# Designing an antibody Fv against acyl carrier protein

Target, acyl carrier protein: MNDYLNELTLLFQEVLENEDINLTEETNANDIDEWDSINHIYLVVEIEKKFNIKFSSSQILEWKNVGDIITSIKEKMK

Starting Fv, numbered sequentially along each chain: VH: QVQLQESGPGLVKPSQTLSLTCSFSGFSGPPDSVNIGWIRQPSGKGLEWLAHIGKGGKTDYNPSLKSRLTISKDTSKNQVSLKITSVTAADTAVYFCAHLHSHFLTFQYWGQGTLVTVSS VL: DIQMTQSTSSLSASVGDRVTITCRASQSISNYFNWYQQKPGKAVKLLIYYASYLVSGVPSRFSGSGSGTDYTLTISSLQQEDFATYFCQQGYSVPITFGQGTKLEIK

Backbone model:
Amino acid sequence: MNDYLNELTLLFQEVLENEDINLTEETNANDIDEWDSINHIYLVVEIEKKFNIKFSSSQILEWKNVGDIITSIKEKMK
Amino acid sequence: QVQLQESGPGLVKPSQTLSLTCSFSGFSGPPDSVNIGWIRQPSGKGLEWLAHIGKGGKTDYNPSLKSRLTISKDTSKNQVSLKITSVTAADTAVYFCAHLHSHFLTFQYWGQGTLVTVSS
Amino acid sequence: DIQMTQSTSSLSASVGDRVTITCRASQSISNYFNWYQQKPGKAVKLLIYYASYLVSGVPSRFSGSGSGTDYTLTISSLQQEDFATYFCQQGYSVPITFGQGTKLEIK
Repeated sequence: MNDYLNELTLLFQEVLENEDINLTEETNANDIDEWDSINHIYLVVEIEKKFNIKFSSSQILEWKNVGDIITSIKEKMK
Repeated sequence: QVQLQESGPGLVKPSQTLSLTCSFSGFSGPPDSVNIGWIRQPSGKGLEWLAHIGKGGKTDYNPSLKSRLTISKDTSKNQVSLKITSVTAADTAVYFCAHLHSHFLTFQYWGQGTLVTVSS
Repeated sequence: DIQMTQSTSSLSASVGDRVTITCRASQSISNYFNWYQQKPGKAVKLLIYYASYLVSGVPSRFSGSGSGTDYTLTISSLQQEDFATYFCQQGYSVPITFGQGTKLEIK
């Protein structure tokens, strides 16, 4: 388990106000009721701030699950 | 489909308590997770936030009105209620309930509003 | 408390015009800023959140820009259905505050 999954779990819990969230790389928006289209953008904003990175619009649209988000973070931070 | 609908008395006499109810439906997930806020608009004027209530009954109130406001929820009925005590003519307004994304304080879905007139 | 100021209370424009509506916050609000549309007899509609993100289903002629204290709503080609009052709102802190509104009149 890498530290990105743990950091994203805490971030999701804060932004979505749900302390019961436990992410896996397979987790997607259908698994979390609070993860709607507006909160998706707010999650992106907070992830960009936390890691000091910026995602492209095409990256955000391609994400199917948390694993894809982690991959994008790693790509931007290399 | 997300829907919100306000219900109120229409006419209230000065010094009485104004009671409003917001009925909501169409959210995916537990009713307790739905954040609902109240906003009012006096005729020809701007919007004023009053209060909101969220998960676990957590509340925030507009400090200028806090002594007169009570917001509560009944998750078994999918309802949020607002009470305003000791009303005056200044409380005449259209009252809206709306769904709030509380982390960034964004009101996505609004009801149609209900007019409340305070008159003797 | 953060005051939101829309310096123009009423604006007249013709169908097809490019229209801008401005809003200023009394302090920096870091793009925690939303635009709403209110039409008579209709529910208030969120148009833009986080300064520049368009709500799904809102026409692409609407856009938002700005940062810090100064924010702008733009309608690139005004349509008949865009006659409404537009409100800005800060989401940075409680108490939540709105601008006074800008009424867009089509002439």

All structures and changes in binding here come from computation, not measurement.

## Trial 1

What do VH F104Y and Q108M do to the starting design?

Prediction: The calculation strongly disfavors them. Originally, VH F104 rests against target Y42 and E46, and VH Q108 against target I38. The variant cannot be placed reliably on the target, so its contacts are unknown. The added hydroxyl may fit poorly, but either swap could be responsible.

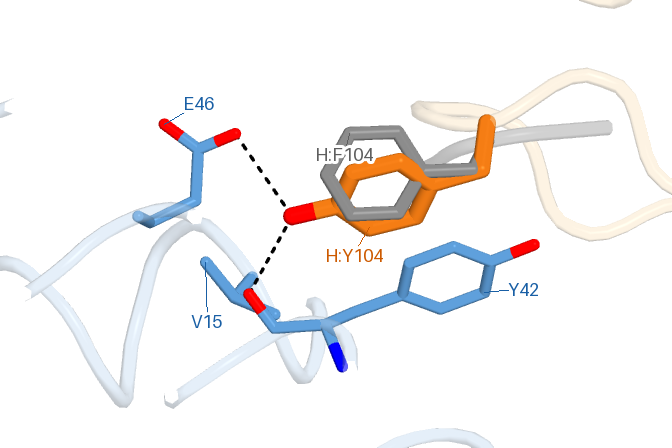
VH F104Y is shown with target V15, Y42 and E46, with the old side chain gray, the new one orange and target residues blue. Only one of the repeated predictions is pictured each time, with dashes for its possible hydrogen bonds; the text counts only contacts that most of the models share.

## Trial 2

How does the starting design respond to VH S33Q, F104R and T106S?

Prediction: It is expected to bind much more weakly. VH S33 only grazes target E34, but the other swaps replace the VH F104 ring and alter VH T106, which hydrogen-bonds to target Y42. No dependable arrangement emerges, perhaps because charged, flexible arginine cannot substitute for aromatic packing.

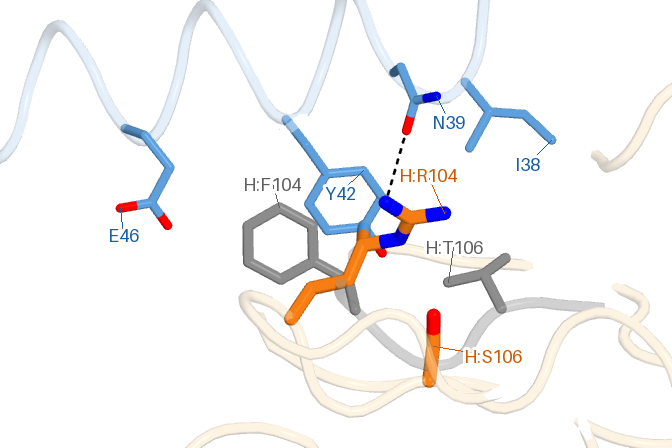
VH F104R and T106S appear with target I38, N39, Y42 and E46.

## Trial 3

What follows from VH G29Q and S102R?

Prediction: The pair is favored, and this design becomes the current lead. VH G29 hardly reaches target D33, whereas glutamine lies against target E34. At VH 102, a hydrogen bond to target E17 becomes a salt bridge with added packing. A long, positive side chain plausibly suits this acidic patch, though both swaps may contribute.

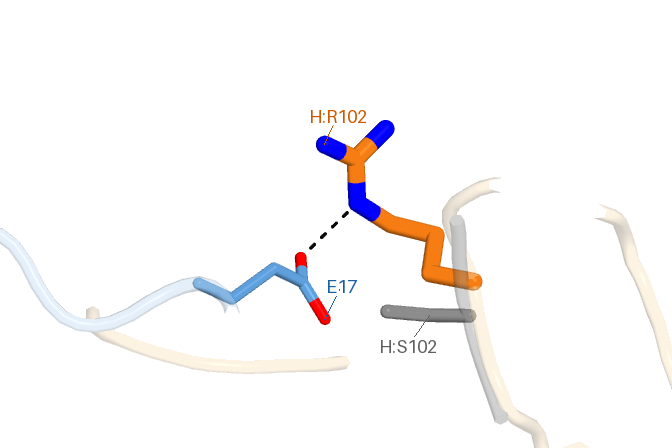
VH S102R is drawn with target E17.

## Trial 4

How does the current lead fare with VH H103T and Q108R?

Prediction: It is modelled to bind more tightly, so both swaps are kept. VH H103 contacts target E14, V15 and E46, hydrogen-bonding to the last; threonine merely brushes E14. At VH 108, arginine keeps the packing on target I38 and adds a salt bridge to target D36. This bridge and new CDR-H1 hydrogen bonds to target E19 and E34 may outweigh the losses, which include bonds to target E17 and N39.

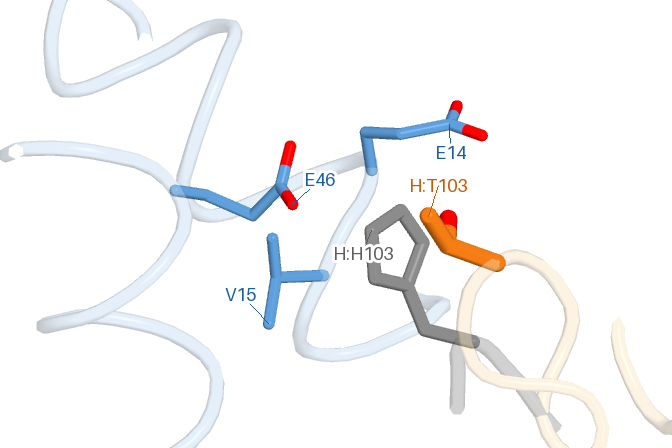
VH H103T is shown with target E14, V15 and E46.

## Trial 5

What happens with VH K55R, VH H101I and VL Y49I?

Prediction: Computed binding weakens, and the current lead stays. VH K55 forms a salt bridge with target E19 that arginine fails to keep, despite its matching charge. VH H101 touches target V15, E17 and Y42; isoleucine retains only Y42. VL I49 preserves the tyrosine's packing partners, but the two isoleucine swaps remove hydrogen bonds to the target backbone at V15 and S37. These polar losses probably matter.

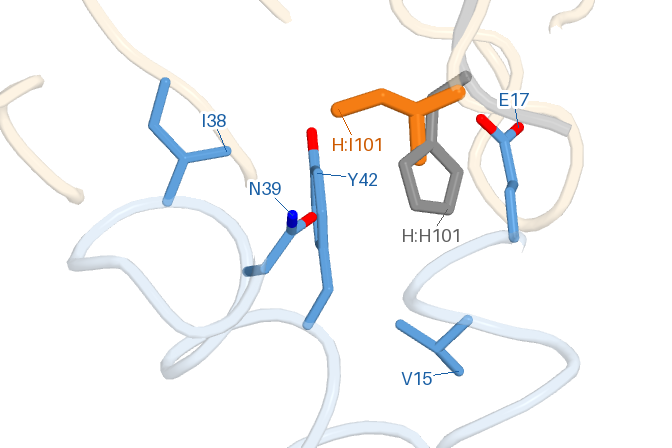
VH H101I appears with target V15, E17, I38, N39 and Y42.

## Trial 6

What is the effect of VH S33Y, T59S and L100V?

Prediction: The calculation favors the set, and all three join the current lead. VH S33 hydrogen-bonds to target E19, while tyrosine spreads across target N18, E19 and D20 and hydrogen-bonds to D20. Before and after, VH 59 has no lasting target contact and VH 100 only skims target E17. Tyrosine's broader reach is the likeliest explanation, although it is not tested alone.

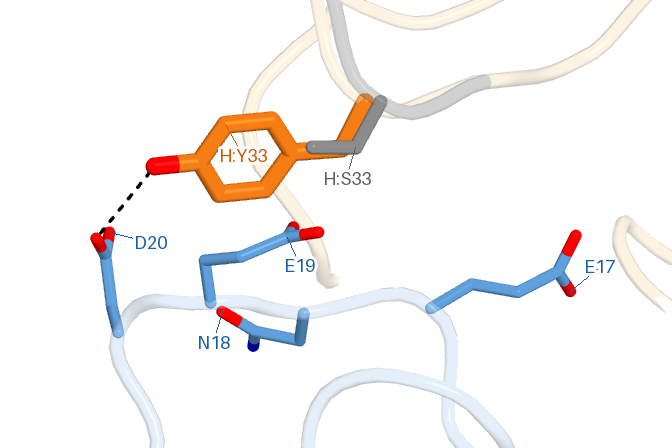
VH S33Y is drawn with target E17, N18, E19 and D20.

## Trial 7

Do VH N35D and T103I change the picture?

Prediction: Expected binding is about the same, and neither is kept. At VH 103, isoleucine extends the packing from target E14 to V15 as well. At VH 35, a marginal contact becomes a negative charge near target E17. Extra packing and repulsion may cancel, or both may be minor.

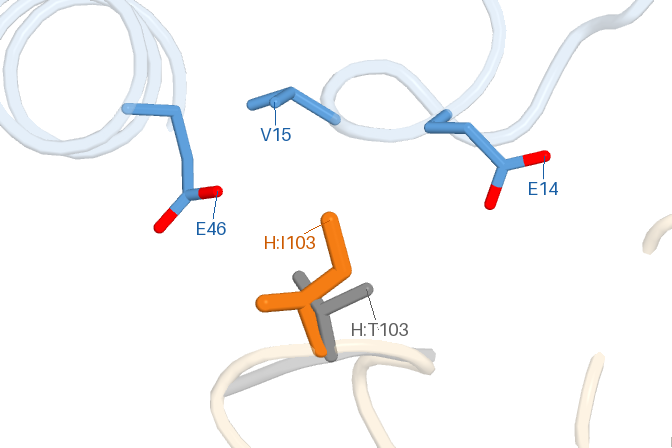
VH T103I is shown with target E14, V15 and E46.

## Trial 8

What comes of VH Y33I with VL Y49D?

Prediction: The pair is heavily disfavored and set aside. VH I33 loses the tyrosine's hold on target N18 through D20, scarcely reaching E19. VL D49 gains a hydrogen bond to target Y42 but loses target I41, and the Fv shifts position. A carboxylate probably suits this largely nonpolar helix face less well than a ring does.

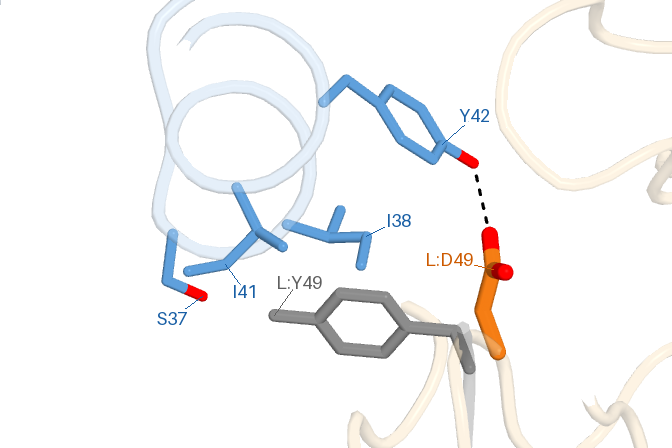
VL Y49D appears with target S37, I38, I41 and Y42.

## Trial 9

How do VH Q29R and V100L compare with the current lead?

Prediction: Modelled binding is far weaker, so both are dropped. VH Q29 lies against target N18 and E34; arginine instead forms salt bridges with target E17 and E34. VH 100 stays marginal. Meanwhile, VH R102 loses its bridges to target E14 and E19. The two arginines may compete for one acidic patch, so new salt bridges need not bring a net gain.

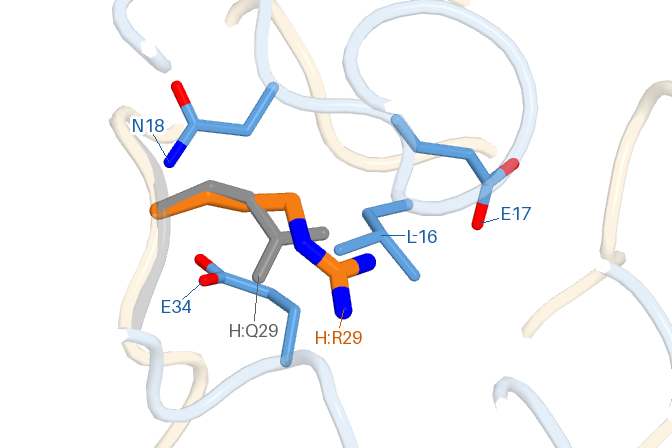
VH Q29R is drawn with target L16, E17, N18 and E34.

## Trial 10

What if VH R108V, VL N34I and VL Y49T are combined?

Prediction: The calculation disfavors them by a wide margin, and the current lead stands. VH V108 loses the bridge to target D36 and most contact with target I38. VL T49 hydrogen-bonds to target Y42 but no longer covers I38 or I41, while VL 34 loses its faint touch on Y42. The shorter side chains seem to leave this helix poorly covered.

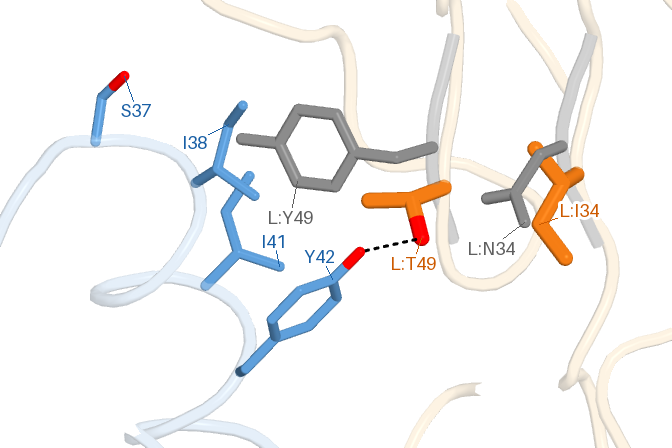
VL Y49T and N34I are shown with target S37, I38, I41 and Y42.

## Trial 11

What happens when VH R102S and R108Q restore two starting residues?

Prediction: The variant is expected to bind more weakly, so the arginines stay. VH S102 still hydrogen-bonds to target E17, and VH Q108 still meets target I38, but the salt bridges to target E14, E19 and D36 disappear. This suggests that positive charge helps at one or both positions.

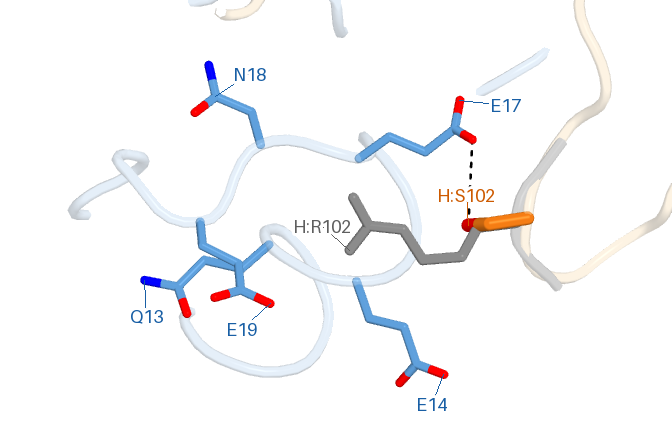
VH R102S appears with target Q13, E14, E17, N18 and E19.

## Trial 12

Where do VH Q29L and VL Y53N take the design?

Prediction: They are disfavored and not carried forward. VH L29 keeps contact with target N18 and E34 and adds E17, but its backbone no longer hydrogen-bonds to E34. VH Y33 also loses packing on target E19. VL 53 touches target I41 as either residue, so the contacts say little about that swap.

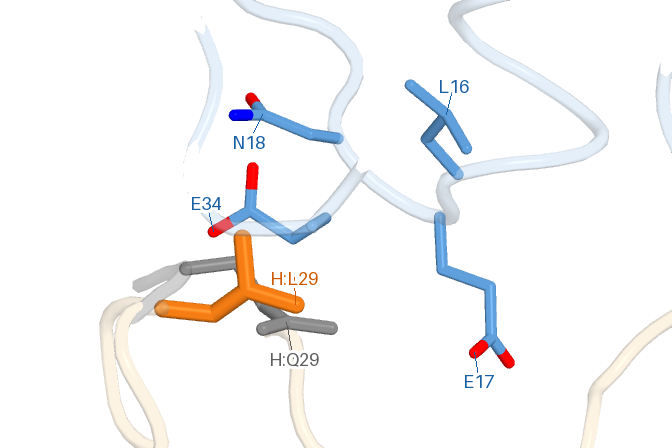
VH Q29L is drawn with target L16, E17, N18 and E34.

## Trial 13

What do VH F104N and T106E bring?

Prediction: Computed binding falls sharply, leaving the current lead in place. There, VH F104 covers target Y42, V45 and E46, and VH T106 hydrogen-bonds to target Y42. The variant's placement is too uncertain to assign contacts. Removing the ring and adding negative charge against an acidic target are both plausible causes.

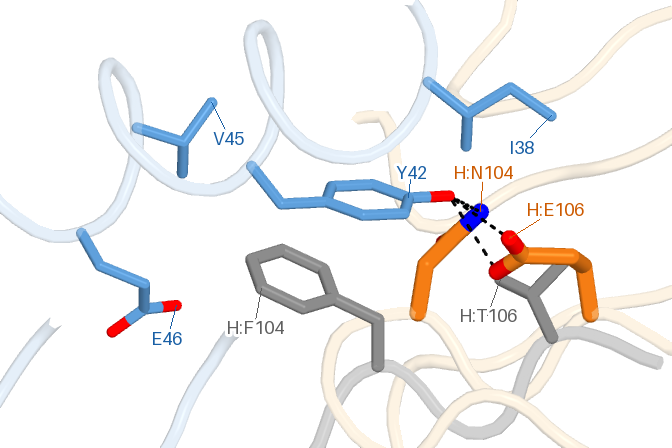
VH F104N and T106E are shown with target I38, Y42, V45 and E46.

## Trial 14

How does the design fare with VH Y33S, R102S and T103H?

Prediction: The calculation disfavors these reversions, and none is kept. VH S33 gives up the packing along target N18 through D20. VH S102 bonds to target E17 but lacks the bridges to E14 and E19. VH H103 trades target E14 for packing and a hydrogen bond at E46, apparently too little to compensate.

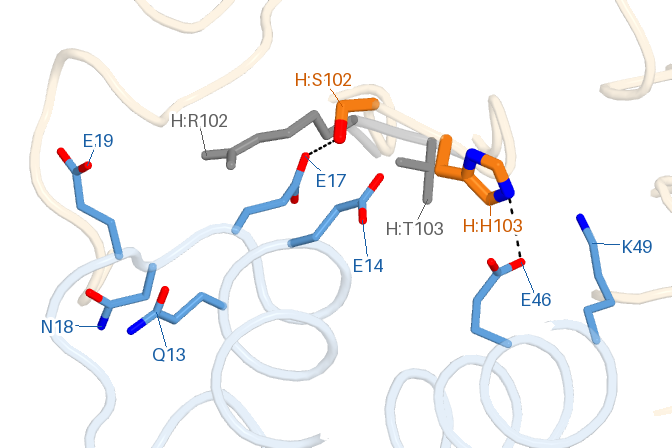
VH R102S and T103H appear with target residues including E14, E17, E19 and E46.

## Trial 15

What results from VH Y33H, VH V100H and VL Y32D?

Prediction: Much weaker binding is expected, and the current lead is retained. VH H33 only grazes target E17, suggesting that not every ring can replace tyrosine along target N18 through D20. VH 100 loses its slight contact with target E17. VL D32 loses the hydrogen bond to target K49; despite its complementary charge, aspartate may be too short to reach.

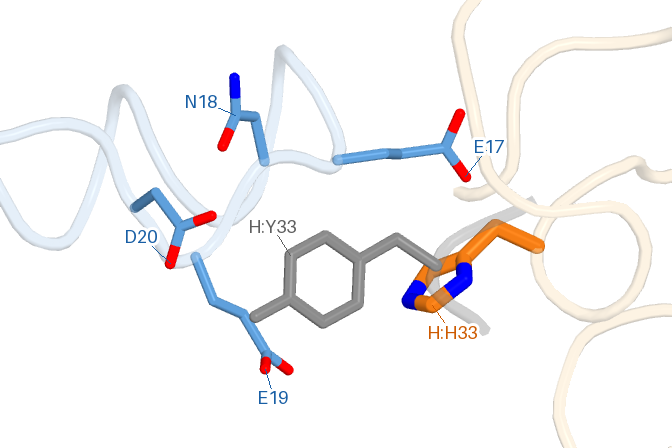
VH Y33H is drawn with target E17, N18, E19 and D20.

## Trial 16

What is the outcome of VH H101M, VH R102Y and VL Y50V?

Prediction: This set is strongly disfavored and discarded. VH M101 contacts target I38 and Y42 but loses the hydrogen bond to the target V15 backbone. VH Y102 keeps its backbone bond to target E17 but has no salt bridges. VL V50 adds target I41 and Y42 to its contact with V45, yet this packing seemingly cannot replace the polar interactions.

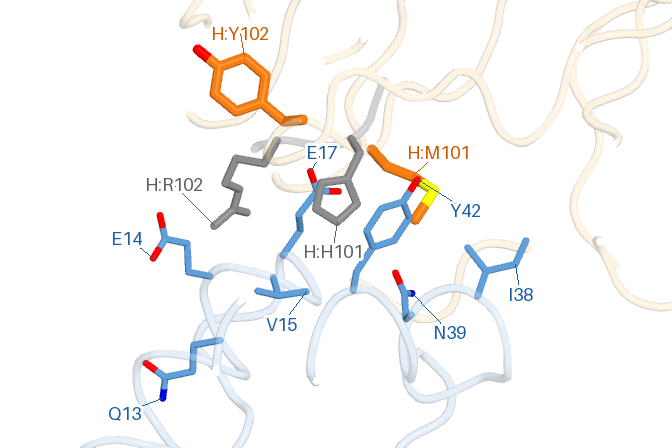
VH H101M and R102Y are shown with target residues including E14, V15, E17, I38 and Y42.

## The resulting design

The best design comes from trial 6 and is predicted to bind far more tightly than the start. It carries VH G29Q, S33Y, T59S, L100V, S102R, H103T and Q108R, with VL unchanged.

Final sequence: VH: QVQLQESGPGLVKPSQTLSLTCSFSGFSQPPDYVNIGWIRQPSGKGLEWLAHIGKGGKSDYNPSLKSRLTISKDTSKNQVSLKITSVTAADTAVYFCAHVHRTFLTFRYWGQGTLVTVSS VL: DIQMTQSTSSLSASVGDRVTITCRASQSISNYFNWYQQKPGKAVKLLIYYASYLVSGVPSRFSGSGSGTDYTLTISSLQQEDFATYFCQQGYSVPITFGQGTKLEIK

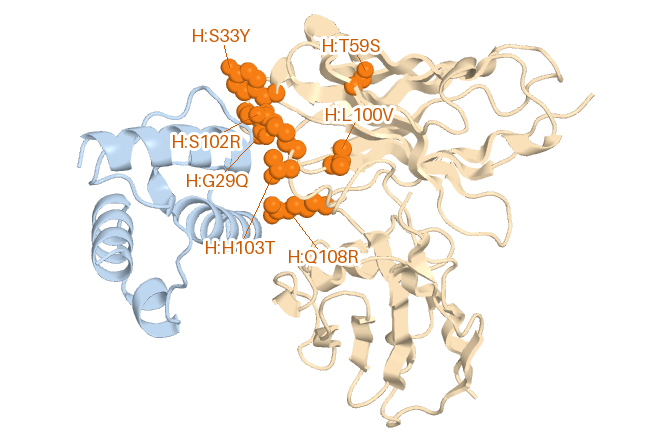
The final complex has the target in pale blue and the binder in pale orange, with changed side chains as orange spheres.

## What this target wants from a binder

Because every trial combines swaps, preferences at single positions remain inferences.

Against the target's acidic residues, the predictions favor well-placed positive charges: VH R102 for target E14 and E19, VH K55 for target E19, and VH R108 for target D36. They also favor residues that both pack and hydrogen-bond: VH Y33 along target N18 through D20, VH S28 and Q29 at target E34, and VH H101 at target V15.

Along the target helix from I38 to K49, they favor aromatic rings at VH F104 and VL Y32, Y49, Y50 and Y53, with VH T106 hydrogen-bonding to target Y42. Near target E14, VH 103 appears to accept threonine or isoleucine.

The predictions argue against replacing VH F104, shrinking the interface tyrosines, adding another arginine at VH 29, or trading established polar contacts for hydrophobic bulk.